Antibody variants against a Pasteurellaceae ANR family transcriptional regulator

The target is an ANR family transcriptional regulator from Pasteurellaceae: MTPSAKTERQFMYKEKAEAAARCEQLGNYQQAYNLWCEAMKLATTEKQKQWCSTRANYCHTWQGKRERVR

The starting antibody Fv, numbered sequentially along each chain, is: VH: QVQLQQSGPRLVRPSQTLSLTCAISGDSITTSGVLWSWIRQSPSRGLEWLGRTFYQDEWFDDYAVSVKSRITVNPDTSRNQFTLQLNSVTPEDTALYYCARMPQMPGYDGRNGDYWGQGTLVTVSS VL: QSALTQPASVSGSPGQSITISCTGTSSEVVLPEIVSWYQQHPDKAPKVLLYEVSRRASGVSSRFSGSKSGNTASLTISGLQAEDQADYHCSSETKKREYVFGGGTKLTVL

The two are predicted to dock like this:
Amino acid sequence: MTPSAKTERQFMYKEKAEAAARCEQLGNYQQAYNLWCEAMKLATTEKQKQWCSTRANYCHTWQGKRERVR
Amino acid sequence: QVQLQQSGPRLVRPSQTLSLTCAISGDSITTSGVLWSWIRQSPSRGLEWLGRTFYQDEWFDDYAVSVKSRITVNPDTSRNQFTLQLNSVTPEDTALYYCARMPQMPGYDGRNGDYWGQGTLVTVSS
Amino acid sequence: QSALTQPASVSGSPGQSITISCTGTSSEVVLPEIVSWYQQHPDKAPKVLLYEVSRRASGVSSRFSGSKSGNTASLTISGLQAEDQADYHCSSETKKREYVFGGGTKLTVL
């Protein structure tokens, strides 16, 4: 992967991960799960992949079980 | 460096409203991923979370069930501060009150920490 | 009674390891995957040590570690030092978005 392509992928990762985190924060776990899975596909490091996997599993575990914000 | 500075009265009479203010420096109250929280501590009940407000394109709040009917946490973006209002207080509301900046979830690599105000001992007494 | 149960006190000697437990009284209410640990010295505000069971906050020594088994989370302090003498609180969230603290544990370093 070229340095320019890696930089673009890191930017896309950050945007997707931040969107996932916002949905998770509001308790929209189905959408957050999907966004974490998308972010994981964009991750360029093992730390990022593990983080996304951890958050996706959290969202999957709690979907329909924890109250949403409003 | 983030700092939280508390202010408000230290003595409140039963049935009145307890109001405390937490002023934020070194951060914005609209920072994503953080929870602006009120916690109190007493010898008999230890640490007790009261509620929080946070910003995600609009303002949201969560309150402890035990105080939900009496509590409001209000953000003030123009002054970069948030307030606690607790109505109809009784002597059981006597405690050391803290405001805190608490992360909703740890950042990547675990770099987030919490920040607490200095504490305000509030006595509810006739 | 708190939704999270901690021992009231624990003690250890300098250099030893100690463990403080935090058990949810109902697994249907408290989320064991998001237990945090706080250290509180006398007359000071609490300070977070760990998030989500085992993730250390910025600047926290690797002597502090966390784990869970079933509905119980544990804080382990290795290489115990005099300055570790403090109160330790666990916390979690409920399914209803309530943040809850355990009753606290007083650690004495002898």

All structures and changes in binding here are computed, not measured.

Does heavy-chain M105D/Y108L move binding up, down or not at all? The parent, meaning the best design so far, is the starting antibody, which cannot be placed reliably on the target, so the contacts of these CDR-H3 residues are unknown. Predicted binding goes down. The variant cannot be placed either, leaving the loss unexplained.

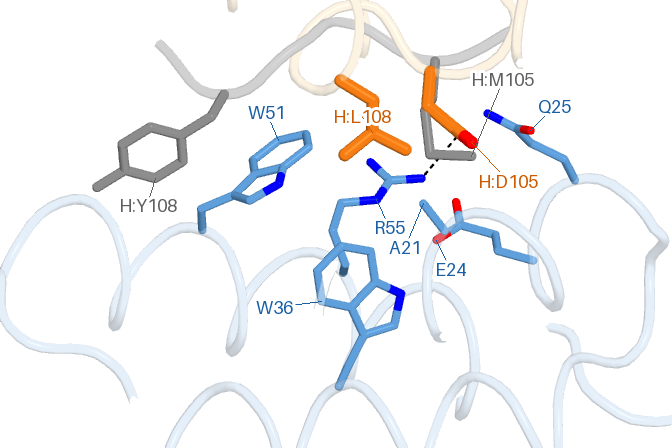
Heavy-chain M105D/Y108L is overlaid near target Ala21, Gln25 and Trp51, with old side chains gray, new ones orange and target residues blue. Only one of the repeated predictions is pictured each time, with dashes for its possible hydrogen bonds; the text follows the consensus of the predictions, so the two can differ.

Would heavy-chain Y108F with light-chain K96N hurt how the same parent sticks? No, likely no real effect is the prediction, and the parent stays. Heavy-chain Phe108 rests against target Trp51, a plausible aromatic pairing, while light-chain Asn96 finds no lasting contact.

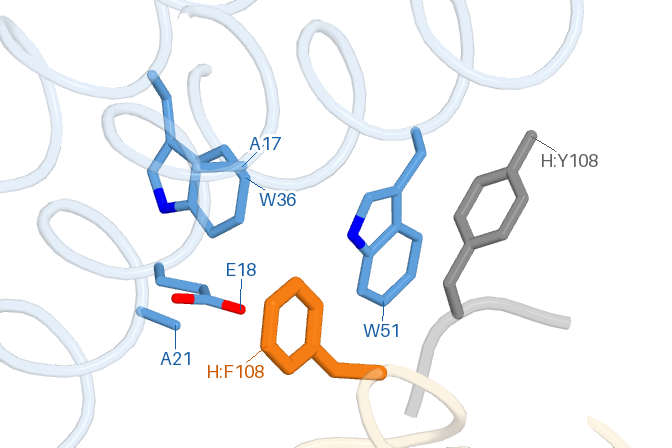
Heavy-chain Y108F is overlaid near target Glu18, Ala21 and Trp51.

Is heavy-chain M105V with light-chain E93M worse at binding than the parent? Yes, it is predicted to be worse. The edits shorten a CDR-H3 side chain and remove a CDR-L3 charge, but without a dependable structure neither can be blamed.

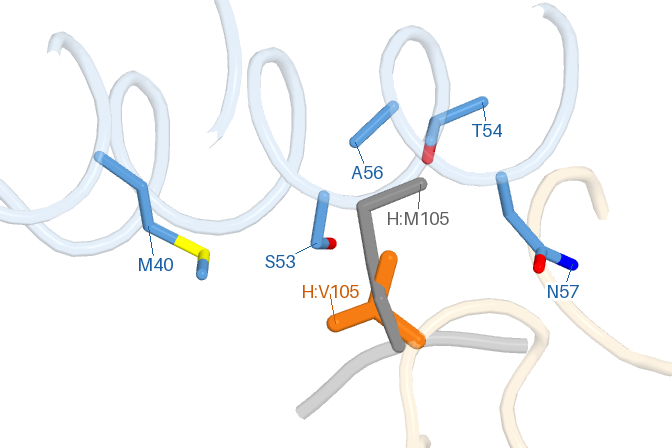
Heavy-chain M105V is overlaid near target Met40, Thr54 and Asn57.

Does heavy-chain F54Y/Q56D/F60Y, in CDR-H2, compromise recognition of the target? Yes, predicted recognition suffers. The loop gains hydroxyls and a negative charge, though where they would meet the target is uncertain.

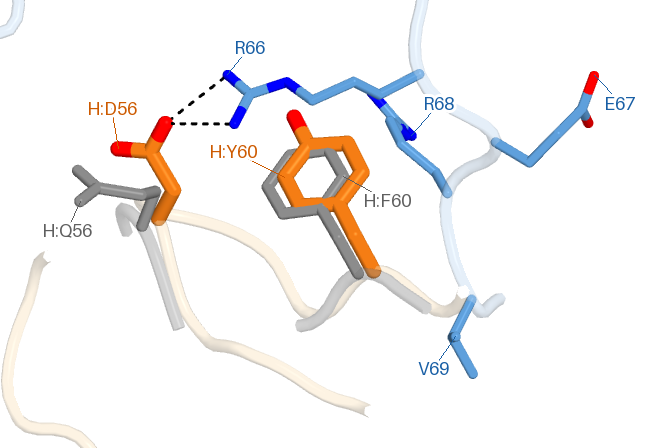
Heavy-chain Q56D/F60Y is overlaid near target Arg66, Glu67 and Val69.

Is binding up, down or flat with heavy-chain F60N and light-chain L31Y/E93I? Down, by prediction. Again no trustworthy contacts explain the result, and the starting antibody remains the parent.

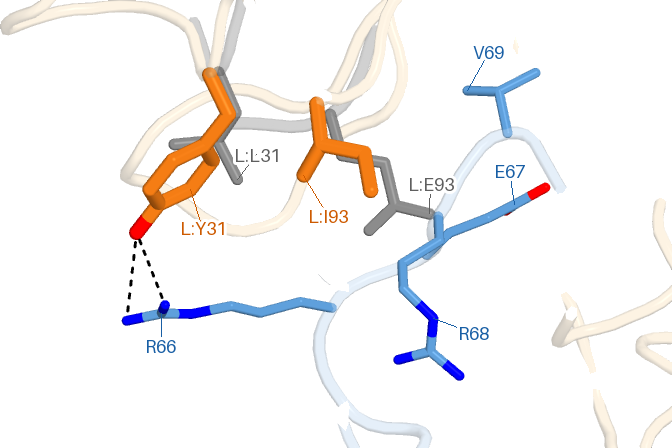
Light-chain L31Y/E93I is overlaid near target Arg66, Glu67 and Arg68.

Would heavy-chain G33Q with light-chain L31N/R55E, replacing residues whose contacts are also unknown, hurt binding? No, it is predicted to help, and this variant becomes the parent. Heavy-chain Gln33 in CDR-H1 lies against target Ala21 and hydrogen-bonds to target Gln25. Light-chain Asn31 in CDR-L1 meets target Thr61, while light-chain Glu55 in CDR-L2 has no consistent partner. Polar amides may suit these helical surfaces, but this trial cannot separate the edits.

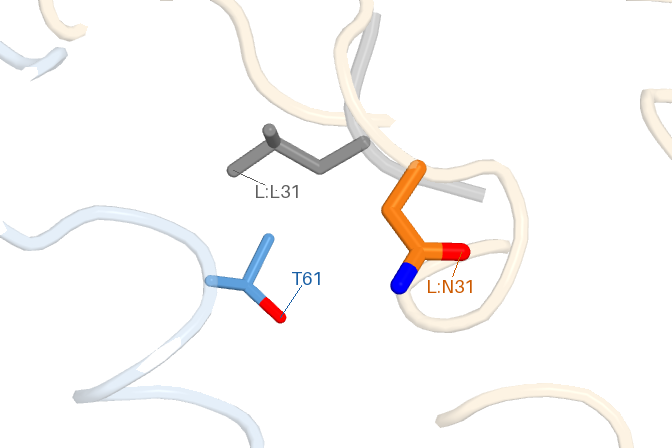
Light-chain L31N is overlaid beside target Thr61.

Does heavy-chain F54L with light-chain K95F compromise recognition? In the parent, heavy-chain Phe54 touches target Gln25, Leu26 and Val69, while light-chain Lys95 lies against target Trp62 and shares a backbone hydrogen bond with target Glu67. Yes, predicted recognition is badly compromised, and the variant has no reliable placement. Leucine may cover the hydrophobic patch less well than a ring, or the new phenylalanine may disturb the backbone pairing.

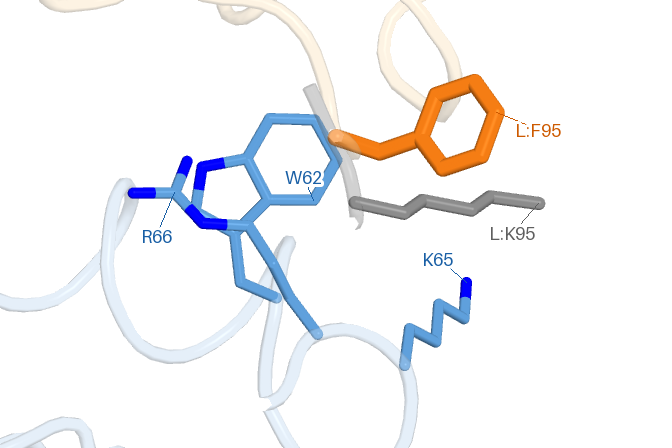
Light-chain K95F is shown with target Trp62, Lys65 and Arg66.

Do heavy-chain Q33W/D57Q and light-chain E93Q send binding up or down, or leave it flat? Heavy-chain Gln33 contacts target Ala21 and Gln25, and heavy-chain Asp57 forms a salt bridge with target Arg22. Light-chain Glu93 forms another with target Arg66 and hydrogen-bonds to target Tyr58. Predicted binding goes far down, and the arrangement becomes uncertain. Neutral amides cannot keep those salt bridges, and tryptophan may crowd the helix, so any of the edits could contribute.

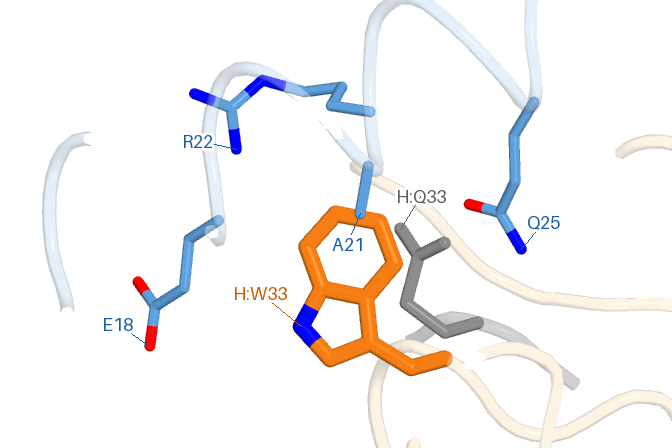
Heavy-chain Q33W is shown with target Ala21, Arg22 and Gln25.

Would heavy-chain D109N, at a CDR-H3 residue with no lasting target contact, hurt binding? No, it is expected to help, and the edit is carried forward. Asn109 has no regular target partner either, and light-chain Glu93 loses its packing against target Tyr58. The contacts do not explain the gain, which might reflect an indirect effect of removing the charge.

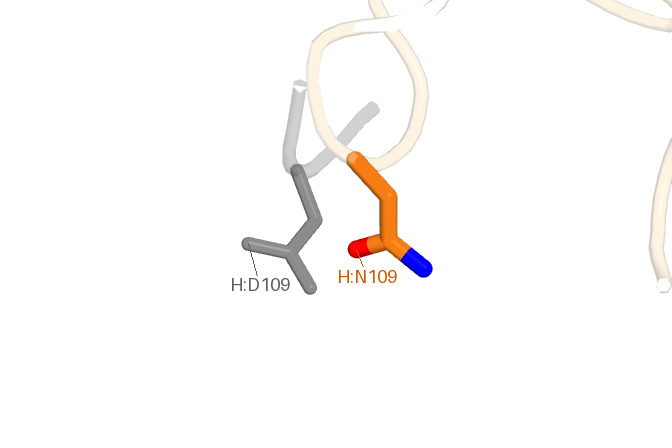
Heavy-chain D109N is shown with no target residue near enough to draw.

Is heavy-chain Q104M, which replaces a glutamine lying against target Gln25, worse at binding than the parent? Yes, it is predicted to be far worse. Met104 still touches Gln25, but heavy-chain Gln33 leaves target Ala21, heavy-chain Phe54 leaves target Gln25, and light-chain Asn31 loses a hydrogen bond to target Thr61. The polar amide may help seat the whole antibody in a way that similarly sized methionine cannot.

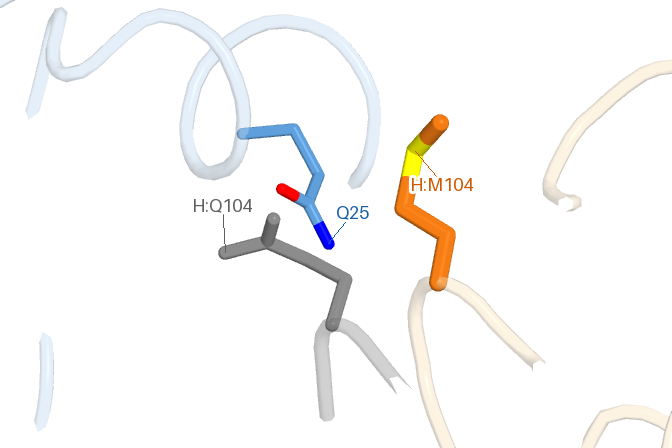
Heavy-chain Q104M is shown beside target Gln25.

Does heavy-chain Q33G with light-chain E55R compromise recognition? Heavy-chain Gln33 contacts target Ala21 and Gln25, whereas light-chain Glu55 has no stable partner. No, predicted recognition improves, and this variant, with both starting residues restored, becomes the parent. Heavy-chain Gly33 only grazes target Gln25, and light-chain Arg55 reaches target Thr54 despite the like charge of target Arg55 nearby.

Target Gln25 gains a hydrogen bond from heavy-chain Ser32, another to its backbone from heavy-chain Gln104, and contact with heavy-chain Met105. Meanwhile, heavy-chain Phe54 parts from target Gln25 and Leu26, and heavy-chain Gln56 loses its hydrogen bond to the backbone of target Arg22. Glycine may let its neighbors close around Gln25, though neither edit is tested alone.

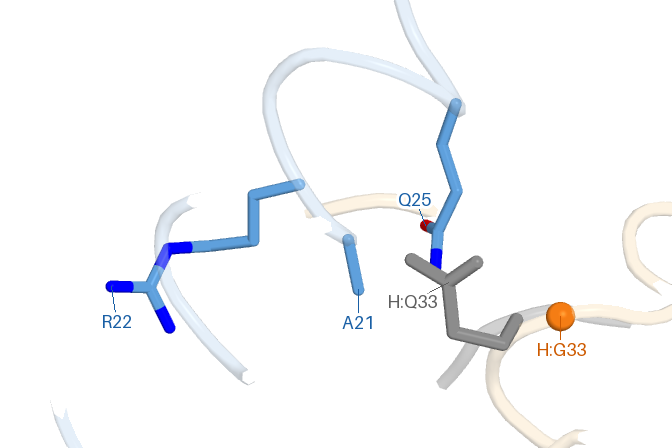
Heavy-chain Q33G is shown with target Ala21, Arg22 and Gln25.

Up, down or flat: how does light-chain E93P/K95R affect binding? Light-chain Glu93 hydrogen-bonds to target Tyr58, touches target Trp62 and pairs with target Arg66, while light-chain Lys95 bonds backbone to backbone with target Glu67. Computed binding is sharply down, with no dependable placement. Arginine keeps the positive charge, but proline removes the acid and restricts the backbone, possibly distorting CDR-L3.

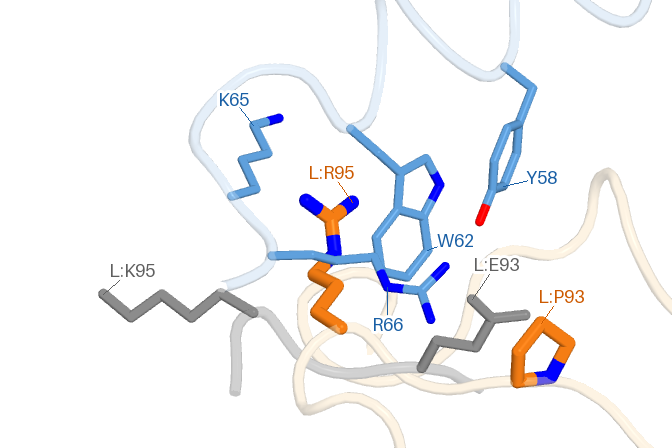
Light-chain E93P/K95R is shown with target Tyr58, Trp62 and Arg66.

Would light-chain I34F/E93Y hurt how the antibody sticks? Light-chain Ile34 sits against target Tyr58 and Trp62, the same rings that light-chain Glu93 contacts. Yes, it is predicted to hurt greatly, and the new contacts are uncertain. Larger rings may overfill this aromatic patch, and tyrosine cannot replace the salt bridge to target Arg66.

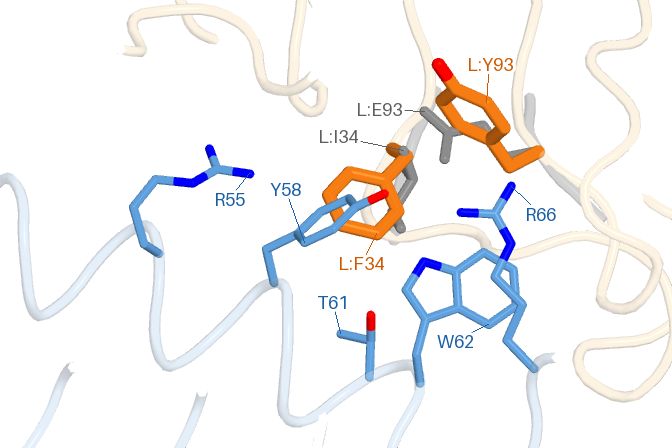
Light-chain I34F/E93Y is laid onto the parent's pose near target Tyr58, Trp62 and Arg66.

Is light-chain E52A/E93S/K95G worse at binding than the parent? Light-chain Glu52 and Glu93 form salt bridges with target Arg55 and Arg66, respectively, and light-chain Lys95 pairs with the backbone of target Glu67. Yes, modelled binding is much worse, and no clear arrangement emerges. Losing the acids probably costs charge pairing, while glycine may loosen the loop.

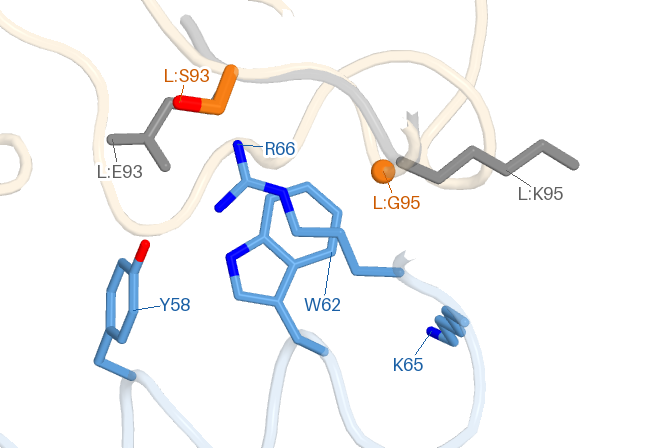
Light-chain E93S/K95G is laid onto the parent's pose near target Tyr58, Trp62 and Arg66.

Does heavy-chain Y108F alone compromise recognition? The parent's Tyr108 hydrogen-bonds to target Glu18 and rests against target Ala21 and Trp51. Yes, predicted recognition is severely compromised. Phe108 touches target Ala17, Glu18, Ala21, Trp36 and Trp51, and heavy-chain Met105 also reaches Trp36, but the hydrogen bond is gone. Heavy-chain Ser32 loses its bond to target Gln25, light-chain Asn31 loses its bond to target Thr61, and light-chain Glu33 leaves Thr61.

The hydroxyl seems to hold an alignment that extra packing cannot replace. The same edit made little predicted difference alongside light-chain K96N, perhaps because the starting antibody had no settled alignment to lose.

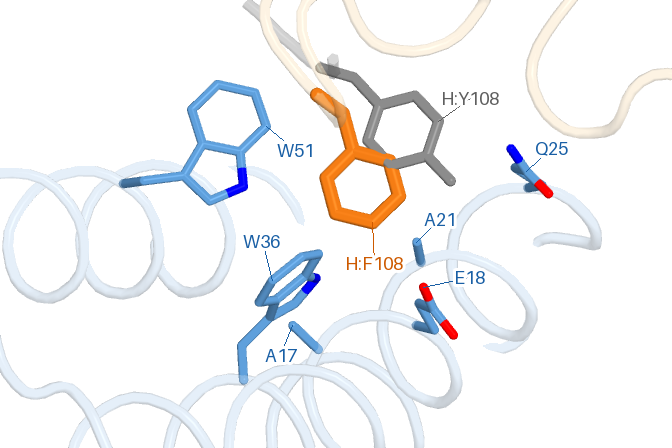
Heavy-chain Y108F is shown with target Glu18, Ala21, Trp36 and Trp51.

The best design overall differs from the start by heavy-chain D109N and light-chain L31N: VH: QVQLQQSGPRLVRPSQTLSLTCAISGDSITTSGVLWSWIRQSPSRGLEWLGRTFYQDEWFDDYAVSVKSRITVNPDTSRNQFTLQLNSVTPEDTALYYCARMPQMPGYNGRNGDYWGQGTLVTVSS VL: QSALTQPASVSGSPGQSITISCTGTSSEVVNPEIVSWYQQHPDKAPKVLLYEVSRRASGVSSRFSGSKSGNTASLTISGLQAEDQADYHCSSETKKREYVFGGGTKLTVL

It is predicted to bind far better than the start, with moderate confidence in its modelled interface.

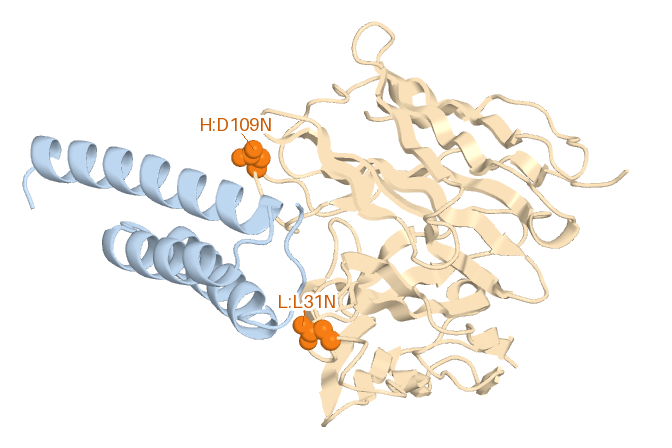
The final complex shows the target in pale blue, the antibody in pale orange and side chains that differ from the start as orange spheres.

What does this target want from a binder? Around target Glu18 to Gln25, the predictions favor hydrogen bonding combined with packing: a hydroxyl-bearing ring at heavy-chain 108, an amide at 104, and methionine at 105, with small Ser32 and Gly33 alongside. Heavy-chain Phe54 and Phe60 together cover the hydrophobic patch at target Leu26 and Val69, and neutral asparagine is preferred to aspartate at heavy-chain 109.

On the light chain, the predictions favor Asn31 beside target Thr61, compact Ile34 against target Tyr58 and Trp62, acids at 52 and 93 facing target Arg55 and Arg66, and Lys95 pairing its backbone with target Glu67. These light-chain preferences rest on combined edits and are less certain individually, although every variant replacing Glu93 ranks lower. The predictions argue against removing acids that face target arginines, crowding the aromatic patch and, most directly, trading the polar groups of heavy-chain Gln104 or Tyr108 for hydrophobic contact alone.